# Substitutions in a nanobody designed against a DUF2793 protein

Target, a DUF2793 domain-containing protein from Phenylobacterium, possibly a single domain of it: MAASTTVFATGSALGVKLGATATSTPAFAALTRFFGNDGHDYLYVKAHGTISSTGTCIIGAAGSASTDSGSAGWTANVPSGAVANQYFFVKRTTLA

Starting nanobody, numbered sequentially rather than by an antibody scheme: QVQLQESGGGLEQPGGSLRLSCATSGVLLSFPKIGWYRQAPGKQRELVATFYILGDIKYADFVEGRFTISRDNAKNTVYLQMNGLRPEDTAVYYCHALDLDFDSPDSSNYWGQGTQVTVSS

The two are predicted to dock like this:
């Protein structure tokens, strides 16, 4: 049951807010994975440049994220977007 | 500095097959995006197929299931198997890699010199 507009992690990471505003101090290691109560996977990533609040992203193996116009399968989930070196969540847009 | 070297282009008949190779001087798995573009005479360069290392494989709509991208991580090489070739597939095919530096905002787009694919009409 979706009780709010905010997505939270489930399972062993229960209660982590997956739509938090981007921060310069990371709360988690880059590429930390969460499963949201909306049924989507999430990753915690570091902005390589400017990221819009729901833009599509490509993700590097070390956890950098950059805007991409293609369909990489990840969408930013970050209120007010992010600037370089800030950390934020991306959402897996397809349930593969 | 990353170098990309394409090979495998040539002349084919309609319905024929070619396999393109792209050898990289860098570690293949370190590229967030690596794949193939093409440019026909008088046209803009367009995506054909690409890996997103932490995402989906993407094919352009015109591929229509005829091409398959694959990779050999041990050889740091990406392949494009092209089957069912048509005259409209005639183009220079380029390998493209994107690199994102984790510790700085620098990014680099790397392109090979290209390999010509010609499909006779």
């Amino acid at each position: 049951m979706a009780a709010s507009t905010t997505v939270f992690a489930t399972g062993s990471a229960l209660g982590v807010k997956l739509g938090a505003t981007a921060t310069s101090t990371p709360a988690f290691a880059a590429l930390t994975r969460f499963f949201g109560n909306d049924g989507h996977d999430y990753l915690y990533v570091k902005a390589h440049g400017t990221i819009s609040s729901t833009g599509t992203c490509i993700i590097g193996a070390a956890g950098s994220a950059s805007t991409d116009s293609g369909s990489a399968g990840w969408t930013a989930n970050v209120p007010s977007g992010a600037v370089a070196n800030q950390y934020f969540f991306v959402k897996r847009t397809t349930l593969a | 500095q990353v170098q990309l070297q394409e090979s495998g282009g040539g002349l084919e008949q309609p319905g024929g097959s070619l396999r393109l190779s792209c050898a990289t001087s860098g570690v293949l798995l370190s590229f967030p995006k690596i794949g193939w573009y093409r440019q026909a005479p008088g046209k803009q360069r367009e995506l054909v197929a690409t890996f997103y290392i932490l995402g989906d494989i993407k094919y352009a709509d015109f591929v229509e299931g005829r091409f398959t991208i694959s990779r050999d991580n041990a050889k740091n090489t990406v392949y494009l198997q092209m089957n069912g070739l048509r005259p409209e597939d005639t183009a220079v095919y380029y390998c493209h890699a994107l690199d994102l530096d984790f510790d700085s905002p620098d990014s680099s787009n790397y392109w090979g010199q290209g390999t010509q694919v010609t499909v006779s009409s």

The site on the target combines strand residues, including Lys46, Ile58 to Gly60, Ser64, Ser66, Trp74 and Arg92, with loop residues, notably His48 and Thr67 to Gly73. The binder's CDR1 meets Gly60 and Asp68, CDR2 spans Ile58, Ala72 and Trp74, and CDR3 lies around His48.

All structures and changes in binding described here come from computation, not experiment. Each step modifies the parent sequence, the best design up to that point.

## Step 1: Y52W + D101G

The binder's Tyr52 (CDR2) rests against target Ile58 and Ala72 and hydrogen-bonds to Asp68, while Asp101 (CDR3) makes a backbone hydrogen bond to His48. The Y52W + D101G variant's predicted affinity probably sinks below the parent's. No reliable binding arrangement emerges. Tryptophan lacks the hydroxyl and glycine may loosen the loop, but their effects cannot be separated.

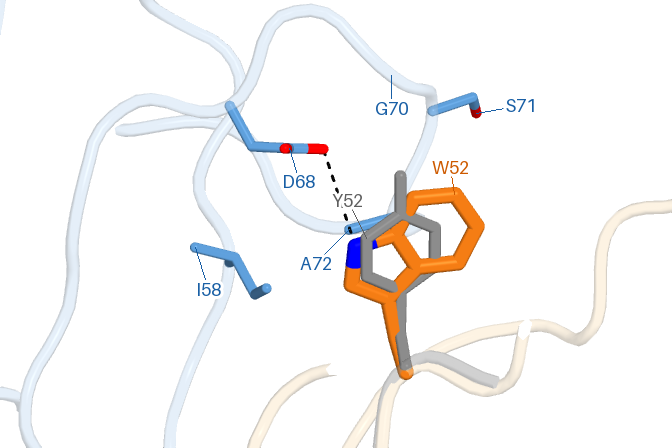
Y52W, with the old side chain gray, the new one orange, and target residues including Ile58, Asp68 and Ala72 blue. Here and below, any dashes link polar atoms that lie close in one sampled model; the text goes by what most predictions agree on, which may be fewer bonds.

## Step 2: P105F

Pro105 in CDR3 makes a backbone hydrogen bond to target His48. With P105F, the binder is predicted to be on par with the parent. Phenylalanine keeps that bond and reaches target Ala84 and Asn85, whose small or polar side chains may offer a ring little reward.

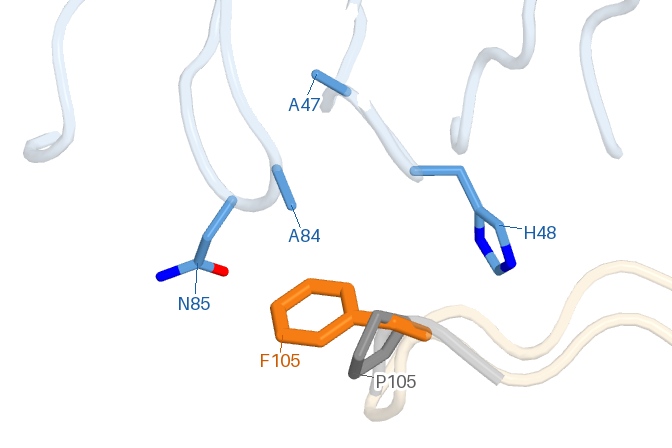
P105F beside target Ala47, His48, Ala84 and Asn85.

## Step 3: F102Y

Phe102 in CDR3 lies against target Ala30, Lys46 and Ala62 to Ser64, with a backbone hydrogen bond to Lys46. In the presence of F102Y, modelled binding appears unaffected. Yet tyrosine only grazes target His48, and the binder's Asp101 loses its bond there. The contacts do not explain this tolerance.

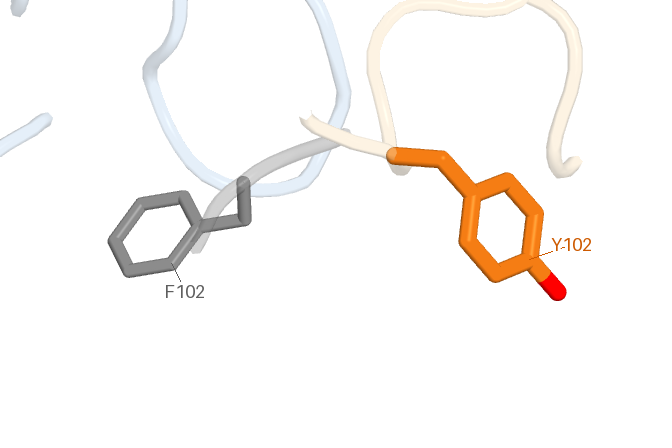
F102Y, with the old binder superimposed on the new pose and no target residue near enough to draw.

## Step 4: L98P

Leu98 in CDR3 brushes target Ile58. L98P is likely a wash for predicted binding. Proline keeps that light contact, although the binder's Pro32 leaves target Gly60. A different nonpolar residue seems acceptable here.

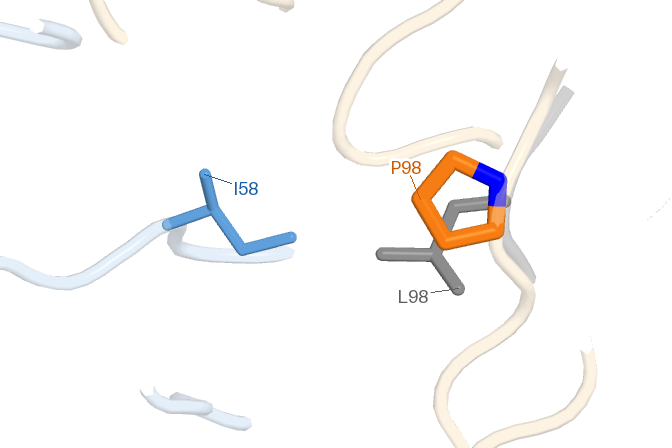
L98P beside target Ile58.

## Step 5: L100Y

Leu100 in CDR3 nestles against target His48, Ser64 and Ser66. For L100Y, the computed result is a loss of binding relative to the parent. The complex cannot be modelled with confidence, perhaps because the ring fits poorly in a space shaped for leucine.

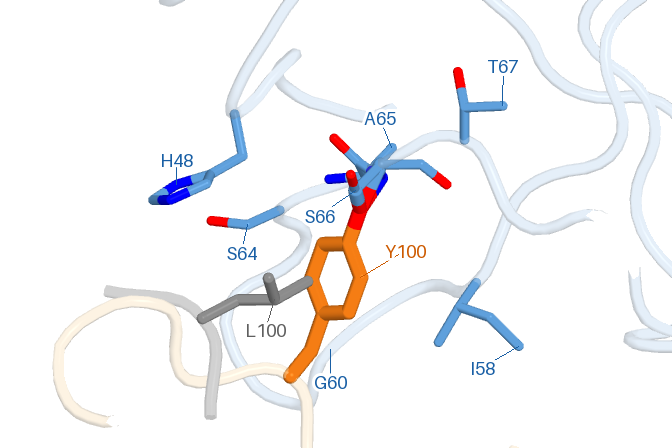
L100Y with target residues including His48, Ser64 and Ser66.

## Step 6: L54A

Leu54 in CDR2 touches target Ile59 and makes a backbone hydrogen bond to Trp74. The L54A variant's predicted affinity probably stays level with the parent's. Alanine makes no lasting contact, and the binder's Asp56 loses its bonds to target Ala72 and Arg92. New packing may compensate: Pro32 reaches target Ile58, and Tyr52 trades Ala72 for Gly70 and Ser71.

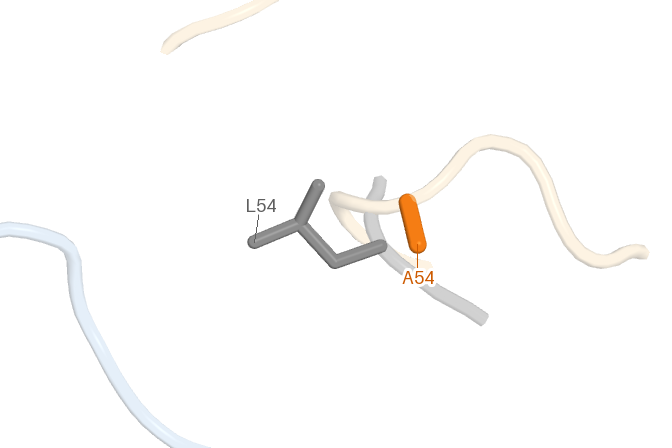
L54A, with the old binder overlaid on the new pose and no target residue within drawing range.

## Step 7: Y52L + G55R

In CDR2, Tyr52 contacts target Ile58, Asp68 and Ala72, while Gly55 skims Ala72, Trp74 and Arg92. With Y52L + G55R, the binder is predicted to be poorer than the parent. Its placement becomes uncertain. Losing the tyrosine, bringing a positive charge near target Arg92, or both could be responsible.

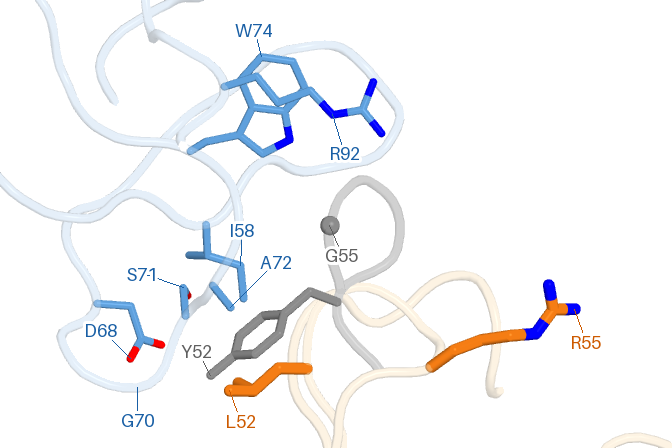
Y52L + G55R with target residues including Asp68, Ala72, Trp74 and Arg92.

## Step 8: L29I

Leu29 in CDR1 lightly touches target Ala61. In the presence of L29I, predicted binding appears unchanged. Isoleucine is equally peripheral, so its different branching probably matters little.

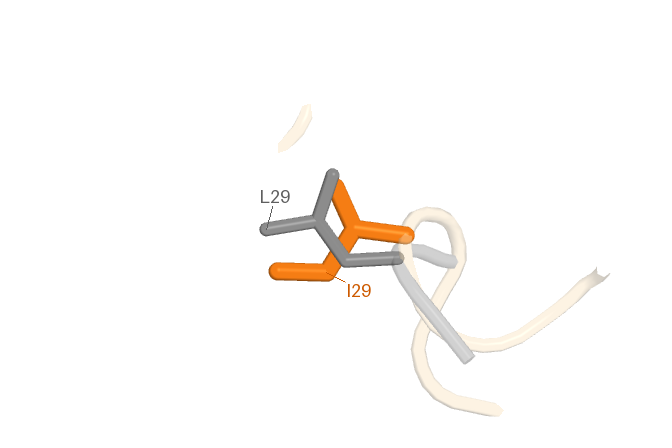
L29I, with no target residue close enough to show.

## Step 9: L54I

The binder's Leu54 rests on target Ile59, with its backbone bonded to Trp74. L54I is predicted to be an improvement and enters the parent sequence. Isoleucine keeps both interactions and adds packing against target Leu31 and Trp74, while the binder's Ile53 gains Gly60. Since alanine matched leucine, the benefit probably reflects isoleucine's particular fit to this hydrophobic patch more than bulk alone.

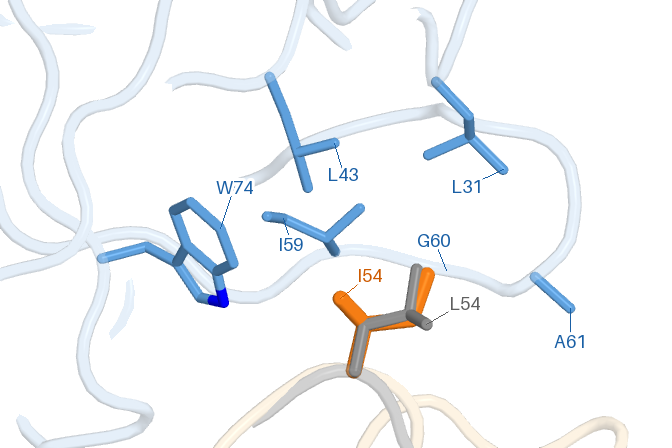
L54I with target residues including Leu31, Ile59 and Trp74.

## Step 10: P32A

Pro32 in CDR1 sits against target Gly60. For P32A, the computed result is a large loss of binding relative to the parent. No dependable complex is obtained. Proline may both stiffen CDR1 and cover the backbone that glycine leaves exposed, and alanine would do neither as well.

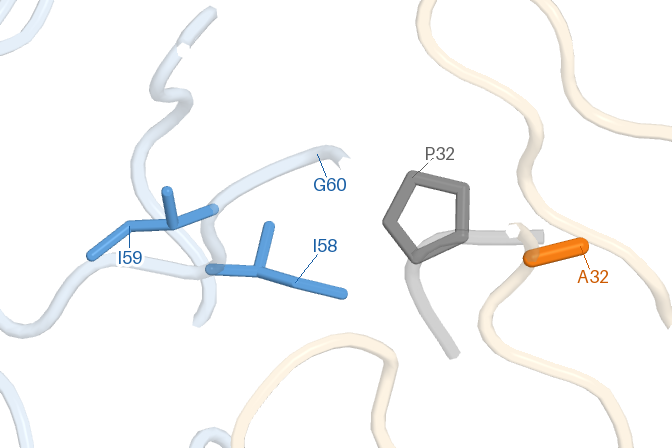
P32A beside target Ile58, Ile59 and Gly60.

## Step 11: L98D

In the current parent, Leu98 presses against target Ile58. The L98D variant's predicted affinity probably falls below the parent's. Aspartate holds no stable contact and the binder shifts: Pro32 and Ile53 leave target Gly60, Leu100 moves from His48 to Gly60, and Phe102 engages His48. Given that proline was tolerated, a charge beside the hydrophobic Ile58 is the likely difficulty.

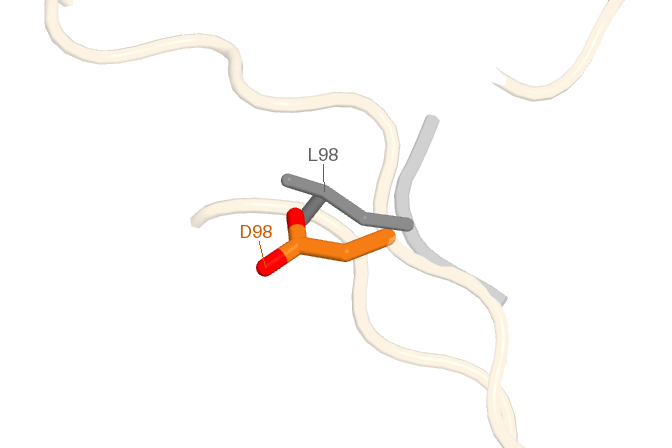
L98D, with the old binder superimposed on the new pose and no target residue near enough to include.

## Step 12: G55F + K58H

In CDR2, Gly55 grazes target Ala72, Trp74 and Arg92, and the binder's Lys58 brushes Ser71. With G55F + K58H, the binder is predicted to be far poorer than the parent. No trustworthy arrangement results. Phenylalanine might crowd the target or strain the loop, but histidine could also contribute.

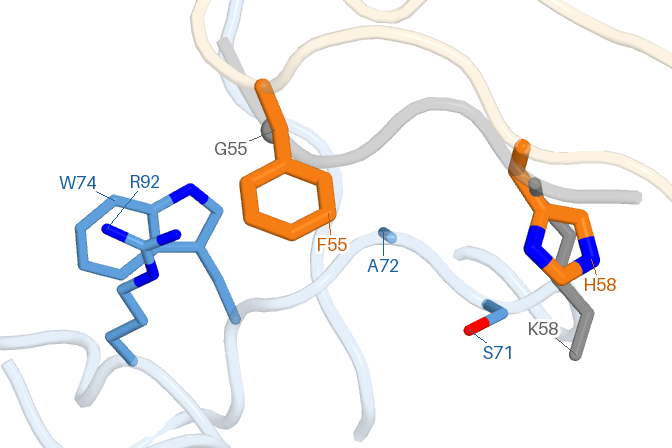
G55F + K58H with target Ser71, Ala72, Trp74 and Arg92.

## Step 13: Y52N

The binder's Tyr52 now lies against target Ile58, Ser71 and Ala72, hydrogen-bonding to Asp68 and the Ser71 backbone. In the presence of Y52N, modelled binding appears greatly diminished. The binder's position is unresolved. Asparagine can form hydrogen bonds but probably lacks the reach and surface to bridge these residues.

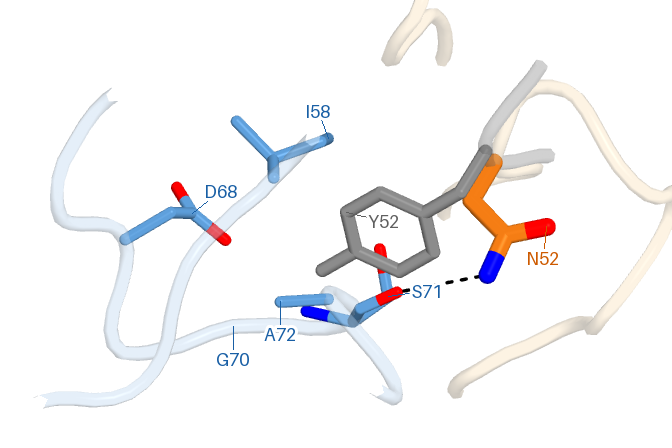
Y52N with target Ile58, Asp68 and Gly70 to Ala72.

## Step 14: S107R

Ser107 in CDR3 makes only glancing contact with target His48. S107R is likely an improvement in predicted binding and is carried forward. Arginine forms a salt bridge with target Asp68 and a hydrogen bond to the Thr67 backbone. Its length and positive charge probably give it access to partners that serine cannot reach.

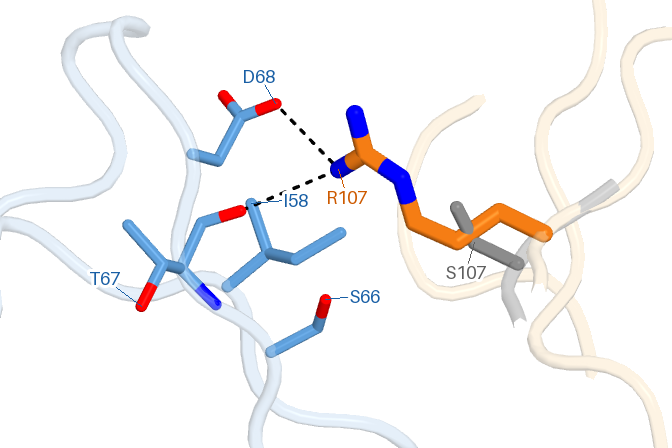
S107R with target Ile58, Ser66, Thr67 and Asp68.

## Step 15: L100I

The binder's Leu100 still contacts target His48, Ser64 and Ser66. For L100I, the computed result is weaker binding than the parent's. Isoleucine nevertheless keeps these contacts and adds target Gly60 and Ala65, while Tyr52 regains its hydrogen bond to Asp68. The contacts do not account for the loss, although the tyrosine result also suggests a preference for leucine's shape.

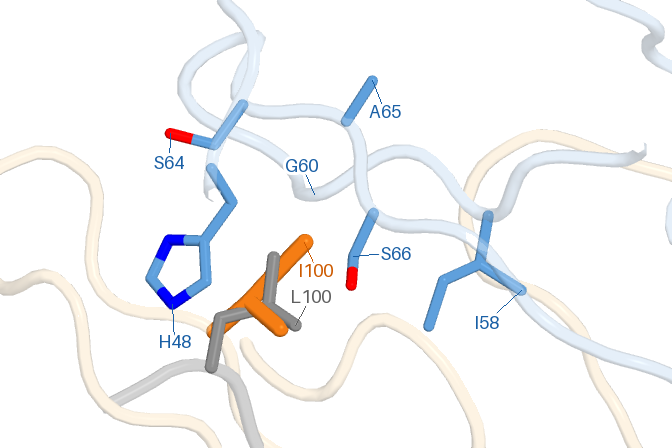
L100I with target residues including His48, Gly60 and Ser64 to Ser66.

## Step 16: P32A

With Arg107 now in the parent, the binder's Pro32 still rests on target Gly60. The P32A variant's predicted affinity probably drops far below the parent's. Again no convincing complex emerges, suggesting that the added salt bridge cannot replace proline's rigidity or packing.

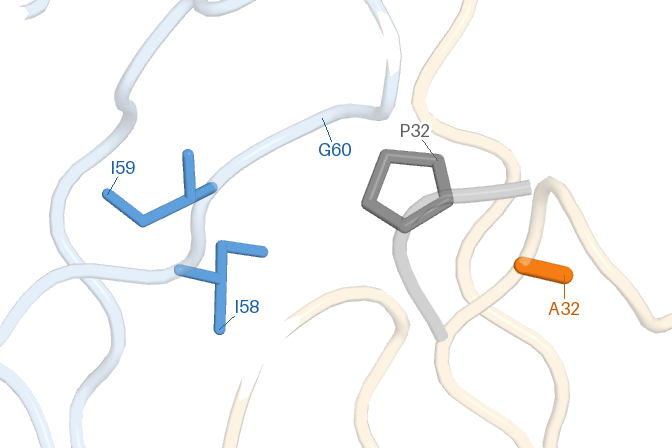
P32A next to target Ile58 to Gly60.

## Step 17: K58Y + P105I

The binder's Lys58 now lies against target Ser71, while Pro105 skims His48 and Gly49. With K58Y + P105I, the binder is predicted to be better than the parent, and both substitutions are retained. Tyr58 covers target Gly70 and Ser71, and Ile105 packs against His48 and bonds to it through the backbone.

The binder's Lys33 and Tyr52 also close on target Asp68, with Tyr52 hydrogen-bonding there instead of to Ser71. Ile53 loses target Gly60, and Ser104 its bond to His48. Closer packing at both target loops may explain the gain, but neither substitution can be credited alone.

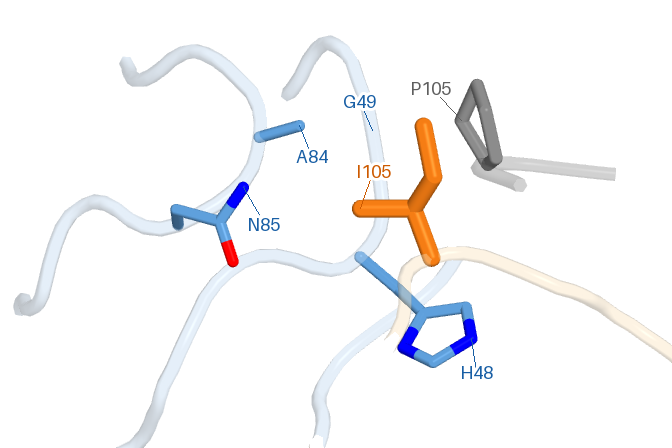
P105I with target His48, Gly49, Ala84 and Asn85.

## Step 18: Y52N

The binder's Tyr52 now spans target Ile58, Asp68 and Gly70 to Ala72, with a hydrogen bond to Asp68. In the presence of Y52N, predicted binding appears sharply diminished. Asparagine bonds only to the target's Ala72 backbone. Pro32 and Lys33 gain contact with target Ile58, but Ile54 loses its packing on Leu31 and Ile59 and its bond to Trp74. The tyrosine therefore seems to help position the rest of CDR2.

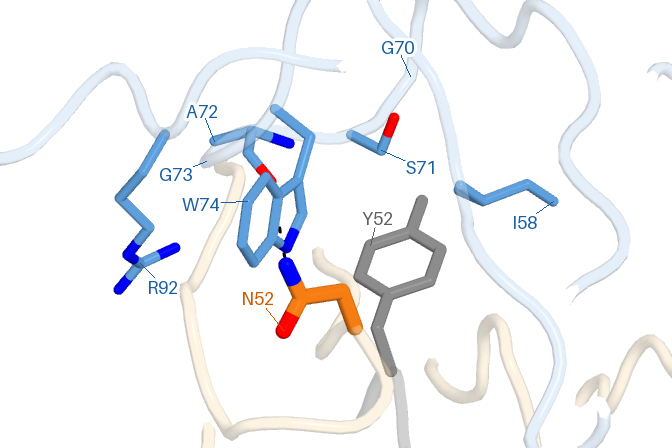
Y52N with target residues including Ile58, Ala72 and Trp74.

## Step 19: Y58D

The binder's Tyr58 lies over target Gly70 and Ser71. Y58D is likely a setback for predicted binding. Aspartate touches Ser71 and hydrogen-bonds to its backbone but leaves Gly70, and Tyr52 loses packing against target Asp68 and Gly70. Contacts gained by the binder's Leu98 and Ser104 apparently do not compensate. A broad ring probably suits this loop better than another negative charge near Asp68.

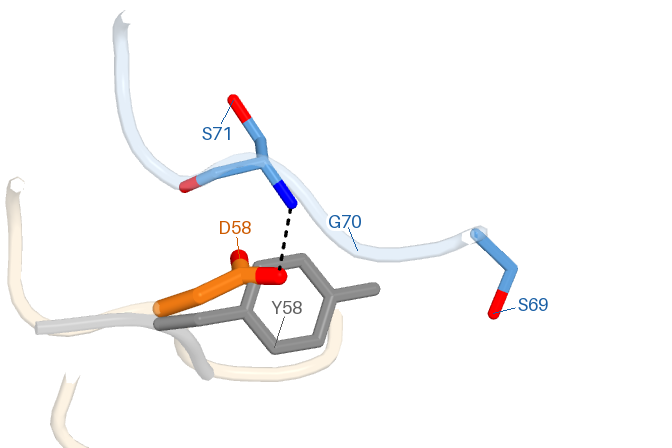
Y58D beside target Ser69, Gly70 and Ser71.

## The resulting design

The best design, from step 17, combines L54I, K58Y, P105I and S107R. It is predicted to bind far better than the starting nanobody, with moderate confidence in the modelled interface.

Final sequence: QVQLQESGGGLEQPGGSLRLSCATSGVLLSFPKIGWYRQAPGKQRELVATFYIIGDIYYADFVEGRFTISRDNAKNTVYLQMNGLRPEDTAVYYCHALDLDFDSIDRSNYWGQGTQVTVSS

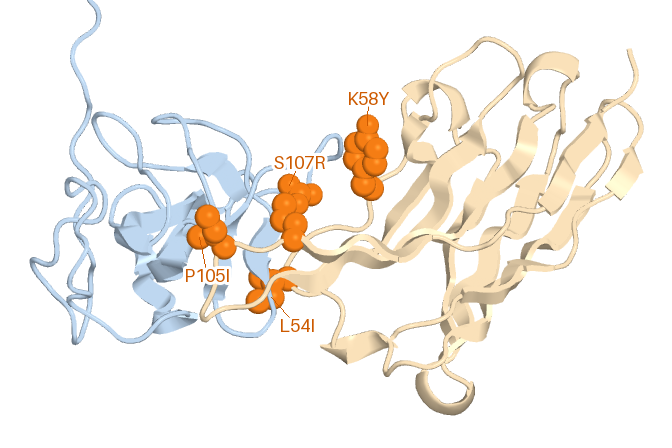
The final complex, with the target pale blue, the binder pale orange and side chains that differ from the start as orange spheres.

## What the target asks of a binder

The predictions favor keeping the binder's Pro32 over target Gly60 and Tyr52 between Ile58 and the Asp68 loop, the positions where single substitutions cost most. They favor isoleucine at 54 for the target's Leu31, Ile59 and Trp74 patch, leucine at 100, and a long positive side chain at 107, which joins Lys33 at target Asp68. Tyr58 and Ile105 are favored as a pair. Asp56 and Phe102 also contact the target, but predicted binding can survive the loss of their contacts.

The predictions disfavor shrinking binder positions 32 or 52, placing aspartate at 58 or 98, and replacing Leu100 with tyrosine or isoleucine. Large residues at 55 are suspect, although they were tested only alongside other substitutions.